The target is a methyltransferase family protein from Actinomycetota.

Target sequence: MNRRQSYVRRIRSSIAANLQVASGAVKPPVLNTELRRRVGGLWDEMGQIQIDFLIDHGLEPSSYFLDFGCGVMRAGRHIVRYLDEGHYCGVDIDESMIIGGAAQLTEDKLSSKNARLRVSREIDVNFGNPFDFAIAQSVFTHLPINTIWHCLSNISEVLAPDGVFYATFFRGPEGAERFAPIQQPCLEGRVSVRTFADENPYHYSPMDFARMCENLPLEIEDIGDWGHPRGQQMMAFKRT

Starting nanobody, numbered sequentially along the chain: EVQLVESGGGLVQAGGSLRLSCVASGINLYQNIIAWYRQPPGNERDWVATIFQESTLYADSVKGRFTVSRDNAKNTLYLQMNSLEPEDTATYYCWDFNNDIWGQGTLVTVSS

This is the structural model for those sequences.
């Protein structure tokens, strides 16, 4: 017998014991939160930075909040915990992200917060209520300009008066230098991200966002550095 | 008391359709993660579909043939099964992930 066969059998036995349910049924992969906890621990720092930023900028438990690109709720669960019941809305493009996120909230004993989570493949963010705040963290870094423009247009329609949409981005220059890859700055001990003007992950200038907003009811504010471990900066879009 | 009760099973010819119901009490089906499983004769339970709020996910073997829906006023979950095959023969269960509660199951038999 080789050590690999013994090792695999021990791992399977441990997983079964840790995931044992009263009925004995095997959970679908999207509901297996144990694997997410191991990986998710690397993201808990970002979740705390995000909620602290939002509170510092006026988020209250009574605020209505949109999390655009909520993923499996690694960061979003901190916002859910802070907000009043039914005040968190999240969207992602993938059902497995939404259902996996709901499982994460259940395991964190946050189901009573009644977070509203939905798949949005067509950038539909309408939950039937306006939002006081919205965020897109690490979303625009993967989107080309026309898709970002569409997102801004749709989000502007669901923001409350004076509502604010926050989006992270990698900063790039306005001139011809934008077409060279950029090794983005990052916090000590982190691996920096290499970004591009014309392929994922993208960098953008604040003027790019200003141009997108010329015919939208949004005013921009370049917040800049907000402590992101991998050097993403923050842009604010305020409903006018 | 949390309870799930499946119904609507029966005998159906291959190519036919059947709609199963899962009536819930003691929980809000919209707020919980609910799944359909099936257990073919002599086999382990297989995952069929999961629903949470407006989101659904299906096993590859049933995609395009089965649809999960919910009636919130009746607190009832449905599994619409179309283009049934003999391999779909099983006892079908609904399962509440949040409370780890199973229904009693309803038998579906698909004849060739």
């Amino acid at each position: 017998m080789n050590r690999r066969q013994s090792y695999v059998r021990r791992i399977r036995s441990s997983i079964a014991a840790n995931l044992q349910v009263a009925s004995g049924a095997v959970k679908p992969p999207v509901l297996n939160t144990e694997l997410r906890r191991r990986v998710g621990g690397l993201w808990d720092e970002m979740g705390q930075i995000q909620i602290d930023f939002l509170i510092d900028h006026g988020l209250e438990p009574s605020s209505y909040f949109l999390d655009f690109g909520c993923g499996v709720m690694r960061a979003g669960r901190h916002i859910v915990r802070y907000l009043d019941e039914g005040h968190y809305c999240g969207v992602d493009i993938d059902e497995s992200m939404i259902i996996g996120g709901a499982a994460q909230l259940t395991e964190d004993k946050l189901s009573s917060k009644n977070a509203r989570l939905r798949v949005s493949r067509e950038i539909d963010v309408n939950f039937g209520n306006p939002f006081d705040f919205a965020i897109a963290q690490s979303v625009f870094t993967h989107l080309p300009i026309n898709t970002i423009w569409h997102c801004l247009s749709n989000i502007s329609e669901v923001l409350a008066p004076d509502g604010v949409f926050y989006a992270t981005f990698f900063r790039g220059p306005e001139g011809a230098e934008r077409f060279a890859p950029i090794q983005q700055p990052c916090l000590e001990g982190r691996v920096s991200v290499r970004t591009f003007a014309d392929e994922n992950p993208y960098h953008y200038s604040p003027m790019d966002f200003a141009r997108m907003c010329e015919n939208l009811p949004l005013e921009i504010e370049d917040i800049g550095d907000w402590g992101h471990p991998r050097g993403q900066q923050m842009m604010a879009f305020k409903r006018t | 008391e949390v309870q799930l009760v499946e119904s609507g099973g029966g005998l159906v010819q291959a190519g036919g359709s059947l709609r199963l119901s899962c009536v819930a009490s003691g929980i809000n089906l919209y707020q919980n993660i609910i799944a359909w499983y099936r257990q073919p004769p002599g086999n382990e339970r297989d995952w069929v579909a999961t629903i949470f709020q407006e989101s659904t996910l299906y096993a590859d073997s049933v995609k395009g043939r089965f649809t999960v829906s919910r009636d919130n006023a009746k607190n009832t979950l449905y599994l619409q099964m179309n283009s049934l095959e003999p391999e779909d023969t099983a006892t079908y269960y609904c399962w509440d992930f949040n409370n780890d509660i199973w229904g009693q199951g309803t038998l579906v038999t698909v004849s060739s």

All structures and binding outcomes here were computed, and none was measured in an assay.

## Mutant 1

Under S55R and L57V, predicted affinity fell far below that of the starting nanobody. Both CDR2 positions had rested on a target helix, S55 against E95, I98 and I99, and L57 against E95, S96 and I99. The mutant could not be placed reliably. Arginine may have crowded the isoleucines, or valine may have been too short.

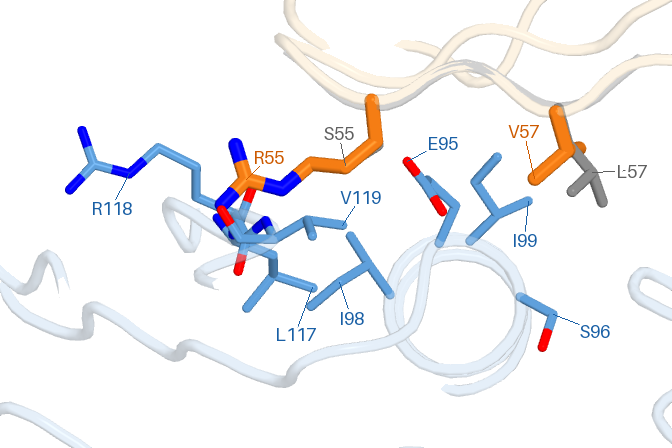
S55R and L57V overlaid on the starting pose near target E95 and I99, with old side chains gray, new ones orange and target residues blue. The close-ups each come from a single predicted structure, whose polar contacts are dashed; the description keeps to bonds found in a majority of the models.

## Mutant 2

For F52L with F97W, the predicted effect on binding was strongly unfavorable. F52 in CDR2 had lain against target I98, A102 and L117, and F97 in CDR3 against target K27, L31, A103 and T106. No dependable pose emerged, perhaps because leucine lacked the flat ring or tryptophan needed more room.

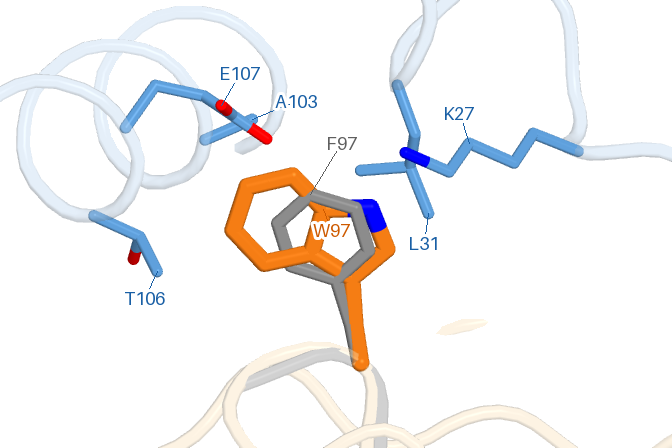
F97W overlaid on the starting pose near target L31, A103 and T106.

## Mutant 3

When introduced together, I33W, T50W and S55W severely impaired predicted binding. I33 in CDR1 had met target L31, A102 and A103, while T50 and S55 in CDR2 both touched target I99. The binding mode became uncertain, plausibly because so much bulk could not fit against the helix.

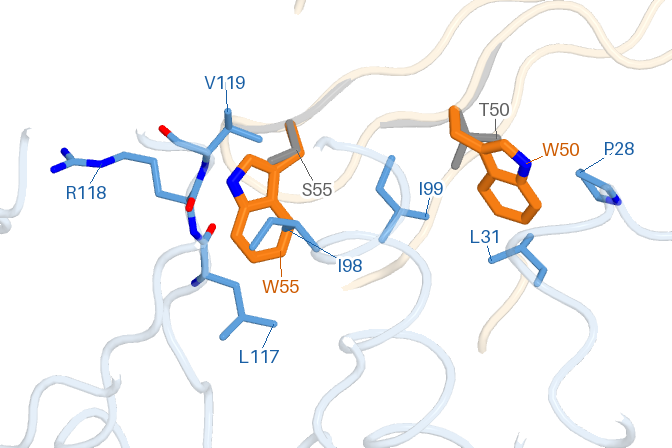
S55W and T50W superimposed on the starting pose around target I98 and I99.

## Mutant 4

The mutant carrying I33N, S55H and D100H was predicted to be strongly affinity-reducing, and its pose was unresolved. Asparagine put a polar amide where I33 had made nonpolar contacts, and histidine put a ring beside target I98 and I99. Either could have hurt. Binder D100 in CDR3 had made no consistent contact.

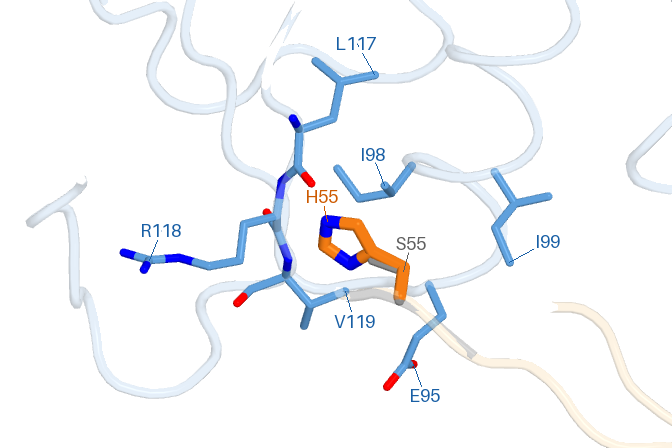
S55H overlaid on the starting pose near target E95, I98 and I99.

## Mutant 5

With T50Y and L57K, modelled affinity dropped sharply, and no trustworthy pose was found. Both original side chains had leaned on target I99. Tyrosine may have been too large there, and lysine's charge may have suited that surface poorly despite the nearby target E95.

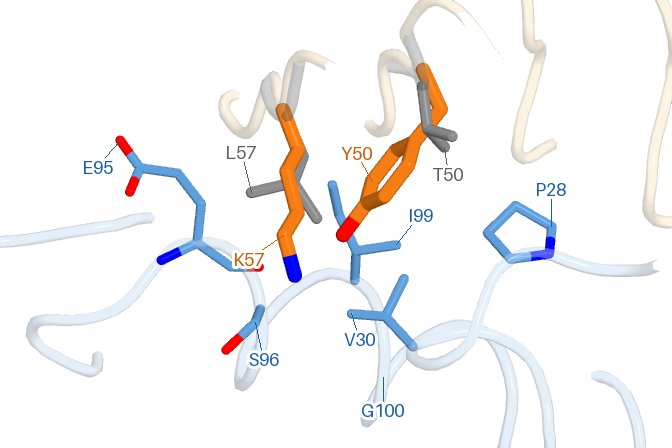
L57K and T50Y superimposed on the starting pose beside target E95, S96 and I99.

## Mutant 6

Q53W with S55V had a very unfavorable predicted effect and left the pose undetermined. Q53 in CDR2 had hydrogen-bonded to the backbone of target A115 and L117, where a loop entered a strand. Tryptophan could not copy the amide's paired donor and acceptor, a likelier problem than the small valine beside target I98 and I99.

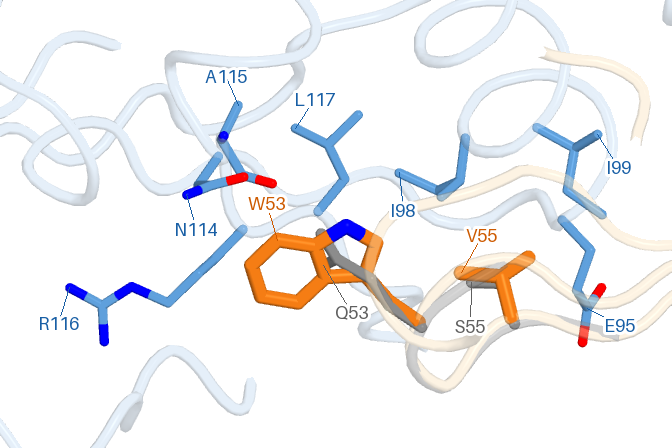
S55V and Q53W overlaid on the starting pose near target I98, A115 and L117.

## Mutant 7

Introducing F52E and Q53F greatly weakened predicted binding, with no credible placement on the target. Glutamate brought charge to the nonpolar patch at target I98, A102 and L117, while phenylalanine offered the target backbone no side-chain hydrogen bond. The chemistry appeared mismatched at both positions.

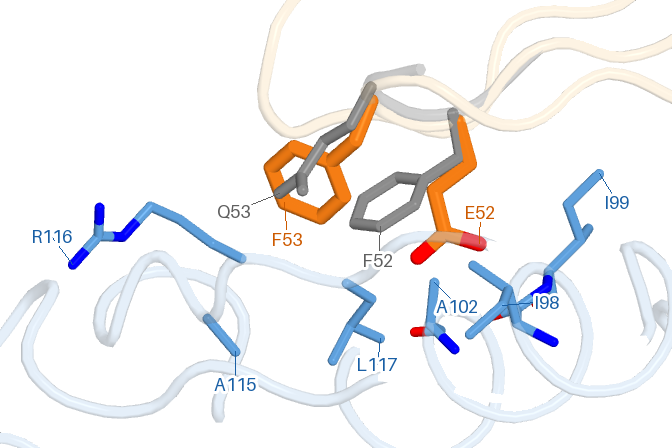
F52E and Q53F superimposed on the starting pose near target A102, A115 and L117.

## Mutant 8

The T56I, L57I and N98W mutant was computed to be strongly affinity-reducing. Position 56 still only grazed target E95 and I99, while I57 kept those contacts but lost target S96. In CDR3, W98 rested on target T106 and K109 but lacked the hydrogen bond from N98 to target S111. These losses may have contributed, though they did not clearly account for so large a drop.

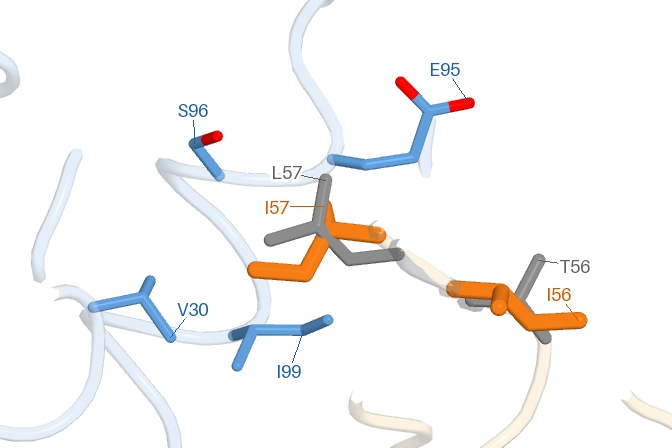
L57I and T56I beside target E95, S96 and I99.

## Mutant 9

Under Q31L, I33L and S55V, predicted affinity rose, and this mutant became the current lead. The pose shifted. V55 kept serine's contacts and added target V119, plausibly filling a nonpolar space between helix and strand. In CDR1, binder L31 only brushed target N114, against which Q31 had rested, and L33 kept target A102 and A103 but lost target L31. No replacement could be credited alone, but valine's presence here pointed to Q53W as the liability in mutant 6.

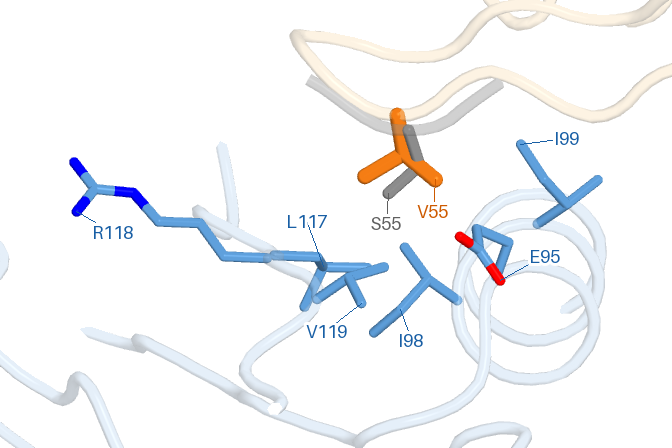
S55V among target I98, I99 and V119.

## Mutant 10

For L33K with F97M, the predicted effect relative to the current lead was highly unfavorable, and no reliable pose remained. L33 had sat on target A102 and A103, and F97 on target A103, T106 and E107. Burying a lysine against the alanines seemed the likelier cost, though methionine was not tested separately.

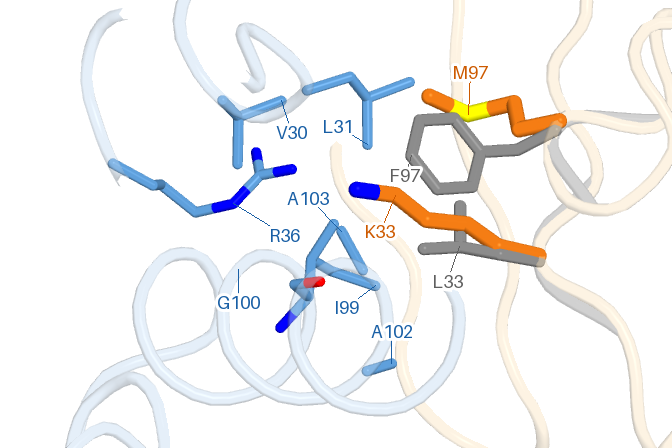
F97M and L33K overlaid on the lead's pose near target A102 and A103.

## Mutant 11

Placed in the current lead, F52I and Q53W badly impaired predicted binding and left the binding mode unclear. Isoleucine removed the ring from target A102 and L117, and tryptophan again displaced the amide bonded to the target backbone. Either loss could have loosened CDR2.

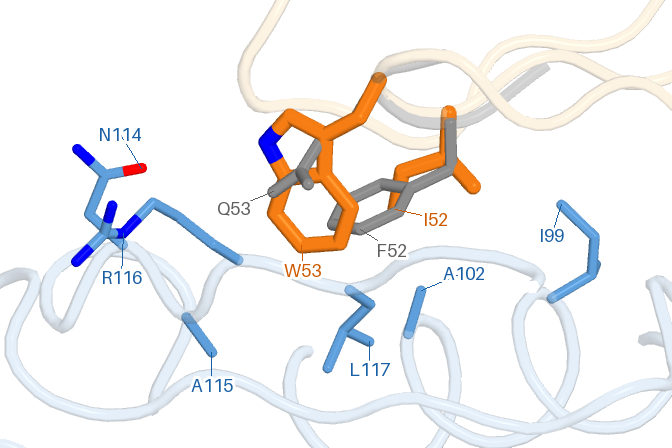
Q53W and F52I superimposed on the lead's pose near target A102, A115 and L117.

## Mutant 12

The I34M and F97A mutant was predicted to be affinity-enhancing and became the current lead. Position 34 in CDR1 made no lasting target contact before or after. A97 gave up the ring's contacts with target A103 and E107 and only skimmed T106, while the pose shifted and binder W95 gained contact with target P28. Removing bulk may have let the nanobody settle better, although M34 could have acted through the fold.

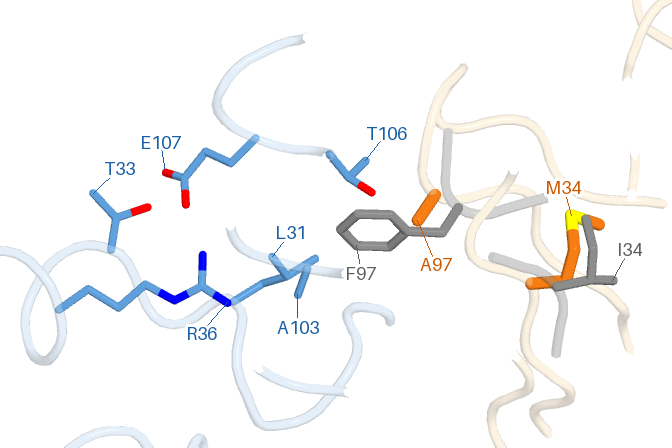
F97A and I34M with target A103, T106 and E107.

## Mutant 13

With Y30H, T50L and Q53I, computed affinity fell steeply, and the mutant had no convincing pose. Y30 in CDR1 had scarcely reached target N114, whereas T50 had rested on target I99. Isoleucine could not reproduce Q53's hydrogen bonds to target A115 and L117, a plausible but unisolated cause.

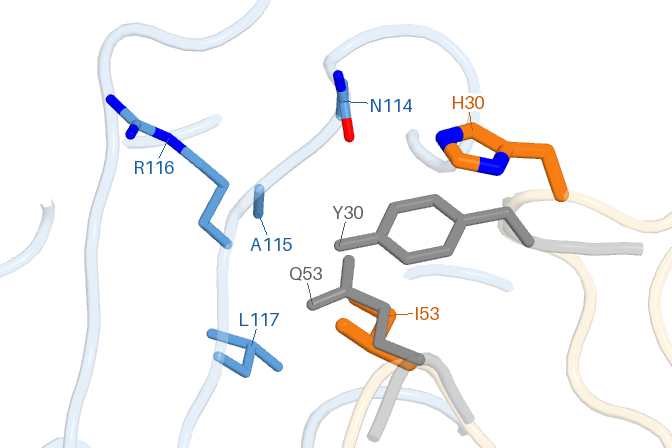
Q53I and Y30H overlaid on the lead's pose near target N114, A115 and L117.

## Mutant 14

Y30L, L33D and F52W together were strongly unfavorable for predicted binding, and the nanobody took a different pose. Position 33 left target I99, A102 and A103, and its aspartate formed salt bridges with target R116 and R118 and touched F127. W52 moved from target A102 and L117 to R116, and L30 lost the faint contact with target N114. The new charge pairs apparently did not repay the lost nonpolar packing.

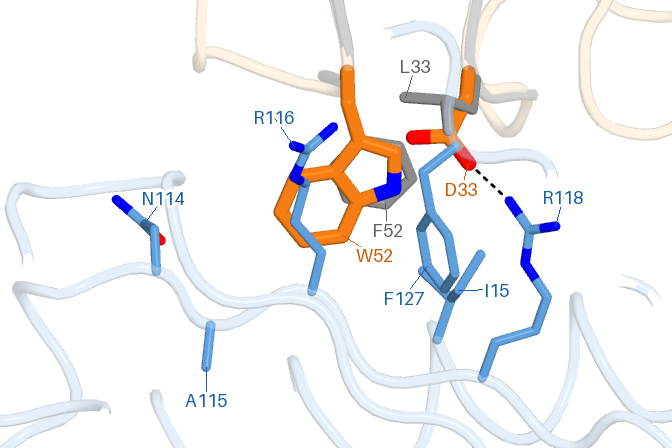
L33D and F52W near target R116, R118 and F127, with the old binder superimposed on the new pose.

## Mutant 15

When introduced into the current lead, Q53R and L57W sharply reduced predicted binding, and no pose could be trusted. Arginine could donate hydrogen bonds to the backbone at target A115 and L117 but could not accept them as glutamine could. Tryptophan may also have overfilled leucine's place on target E95, S96 and I99.

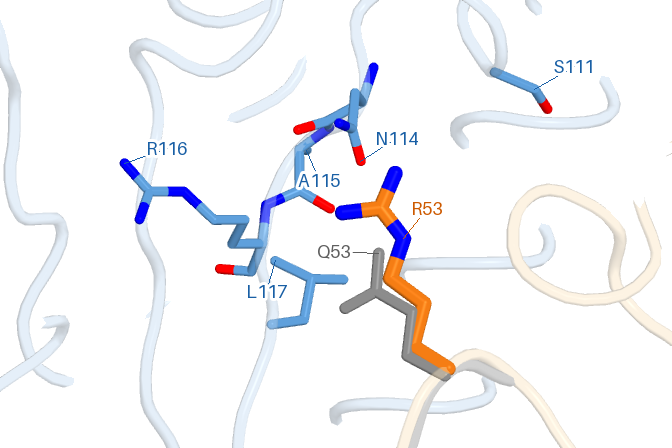
Q53R overlaid on the lead's pose near target N114, A115 and L117.

## Mutant 16

The L31N and N98Y mutant was roughly affinity-neutral in the prediction and was not carried forward. In a shifted pose, N31 kept the contact that binder L31 by then made with target N114 and added a hydrogen bond to it. Y98 rested on target S111 but lost the hydrogen bond there and the contact with target T106. Gain and loss may have cancelled.

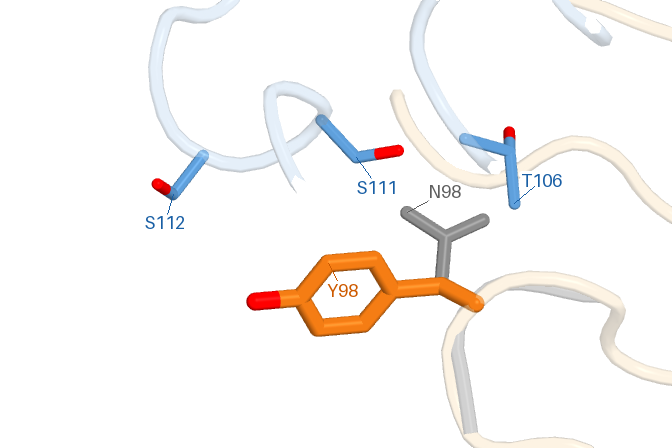
N98Y near target T106, S111 and S112, with the old binder superimposed on the new pose.

## Mutant 17

Under F52Y and N99S, predicted affinity increased, and the mutant became the current lead. Y52 kept the ring on target A102 and L117 and added a hydrogen bond to the backbone of target A115, presumably through its hydroxyl. Binder Q53 also gained a hydrogen bond to target N114. Position 99 in CDR3 had no persistent contact before or after, so tyrosine was the likelier contributor, though it was not tested alone.

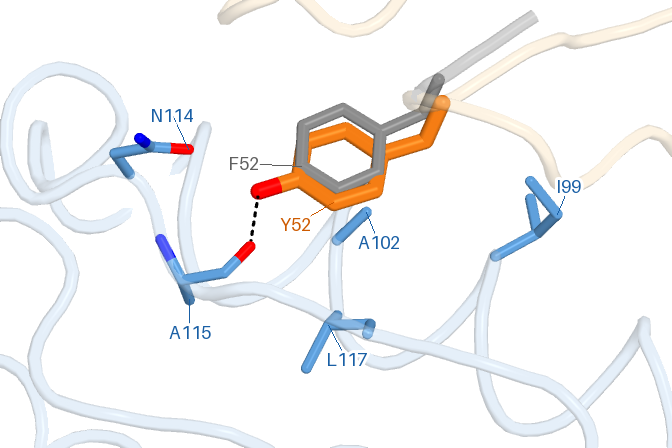
F52Y beside target A102, A115 and L117.

## What the predictions favored

Mutant 17 was the best design overall, carrying Q31L, I33L, I34M, F52Y, S55V, F97A and N99S. Its predicted binding was far better than that of the starting nanobody, and its interface was modelled with confidence.

Final sequence: EVQLVESGGGLVQAGGSLRLSCVASGINLYLNLMAWYRQPPGNERDWVATIYQEVTLYADSVKGRFTVSRDNAKNTLYLQMNSLEPEDTATYYCWDANSDIWGQGTLVTVSS

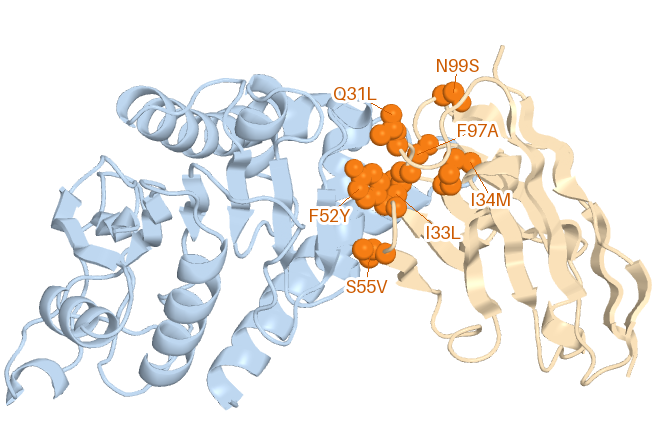
The final complex, with the target pale blue, the binder pale orange and side chains differing from the start as orange spheres.

The predictions favored modest, uncharged side chains against the target helix around I98, I99, A102 and A103. Binder L33, T50 and L57 covered this face, and V55 extended the contact to target V119. At the neighboring loop and strand, they favored Y52 for its ring and hydroxyl, and Q53 for its hydrogen bonds to target N114 and the backbone of A115 and L117.

At the edges, binder L31 met target N114, N98 hydrogen-bonded to target S111, and framework Y37 and W47 rested on target G24 and S23. Position 97 did not need a large side chain.

Because replacements always came in groups, the cautions remained inferences. The predictions argued against charge or much added bulk at binder positions 33, 55 and 57, enlarging T50, exchanging the ring at 52 for anything but phenylalanine or tyrosine, and giving up Q53.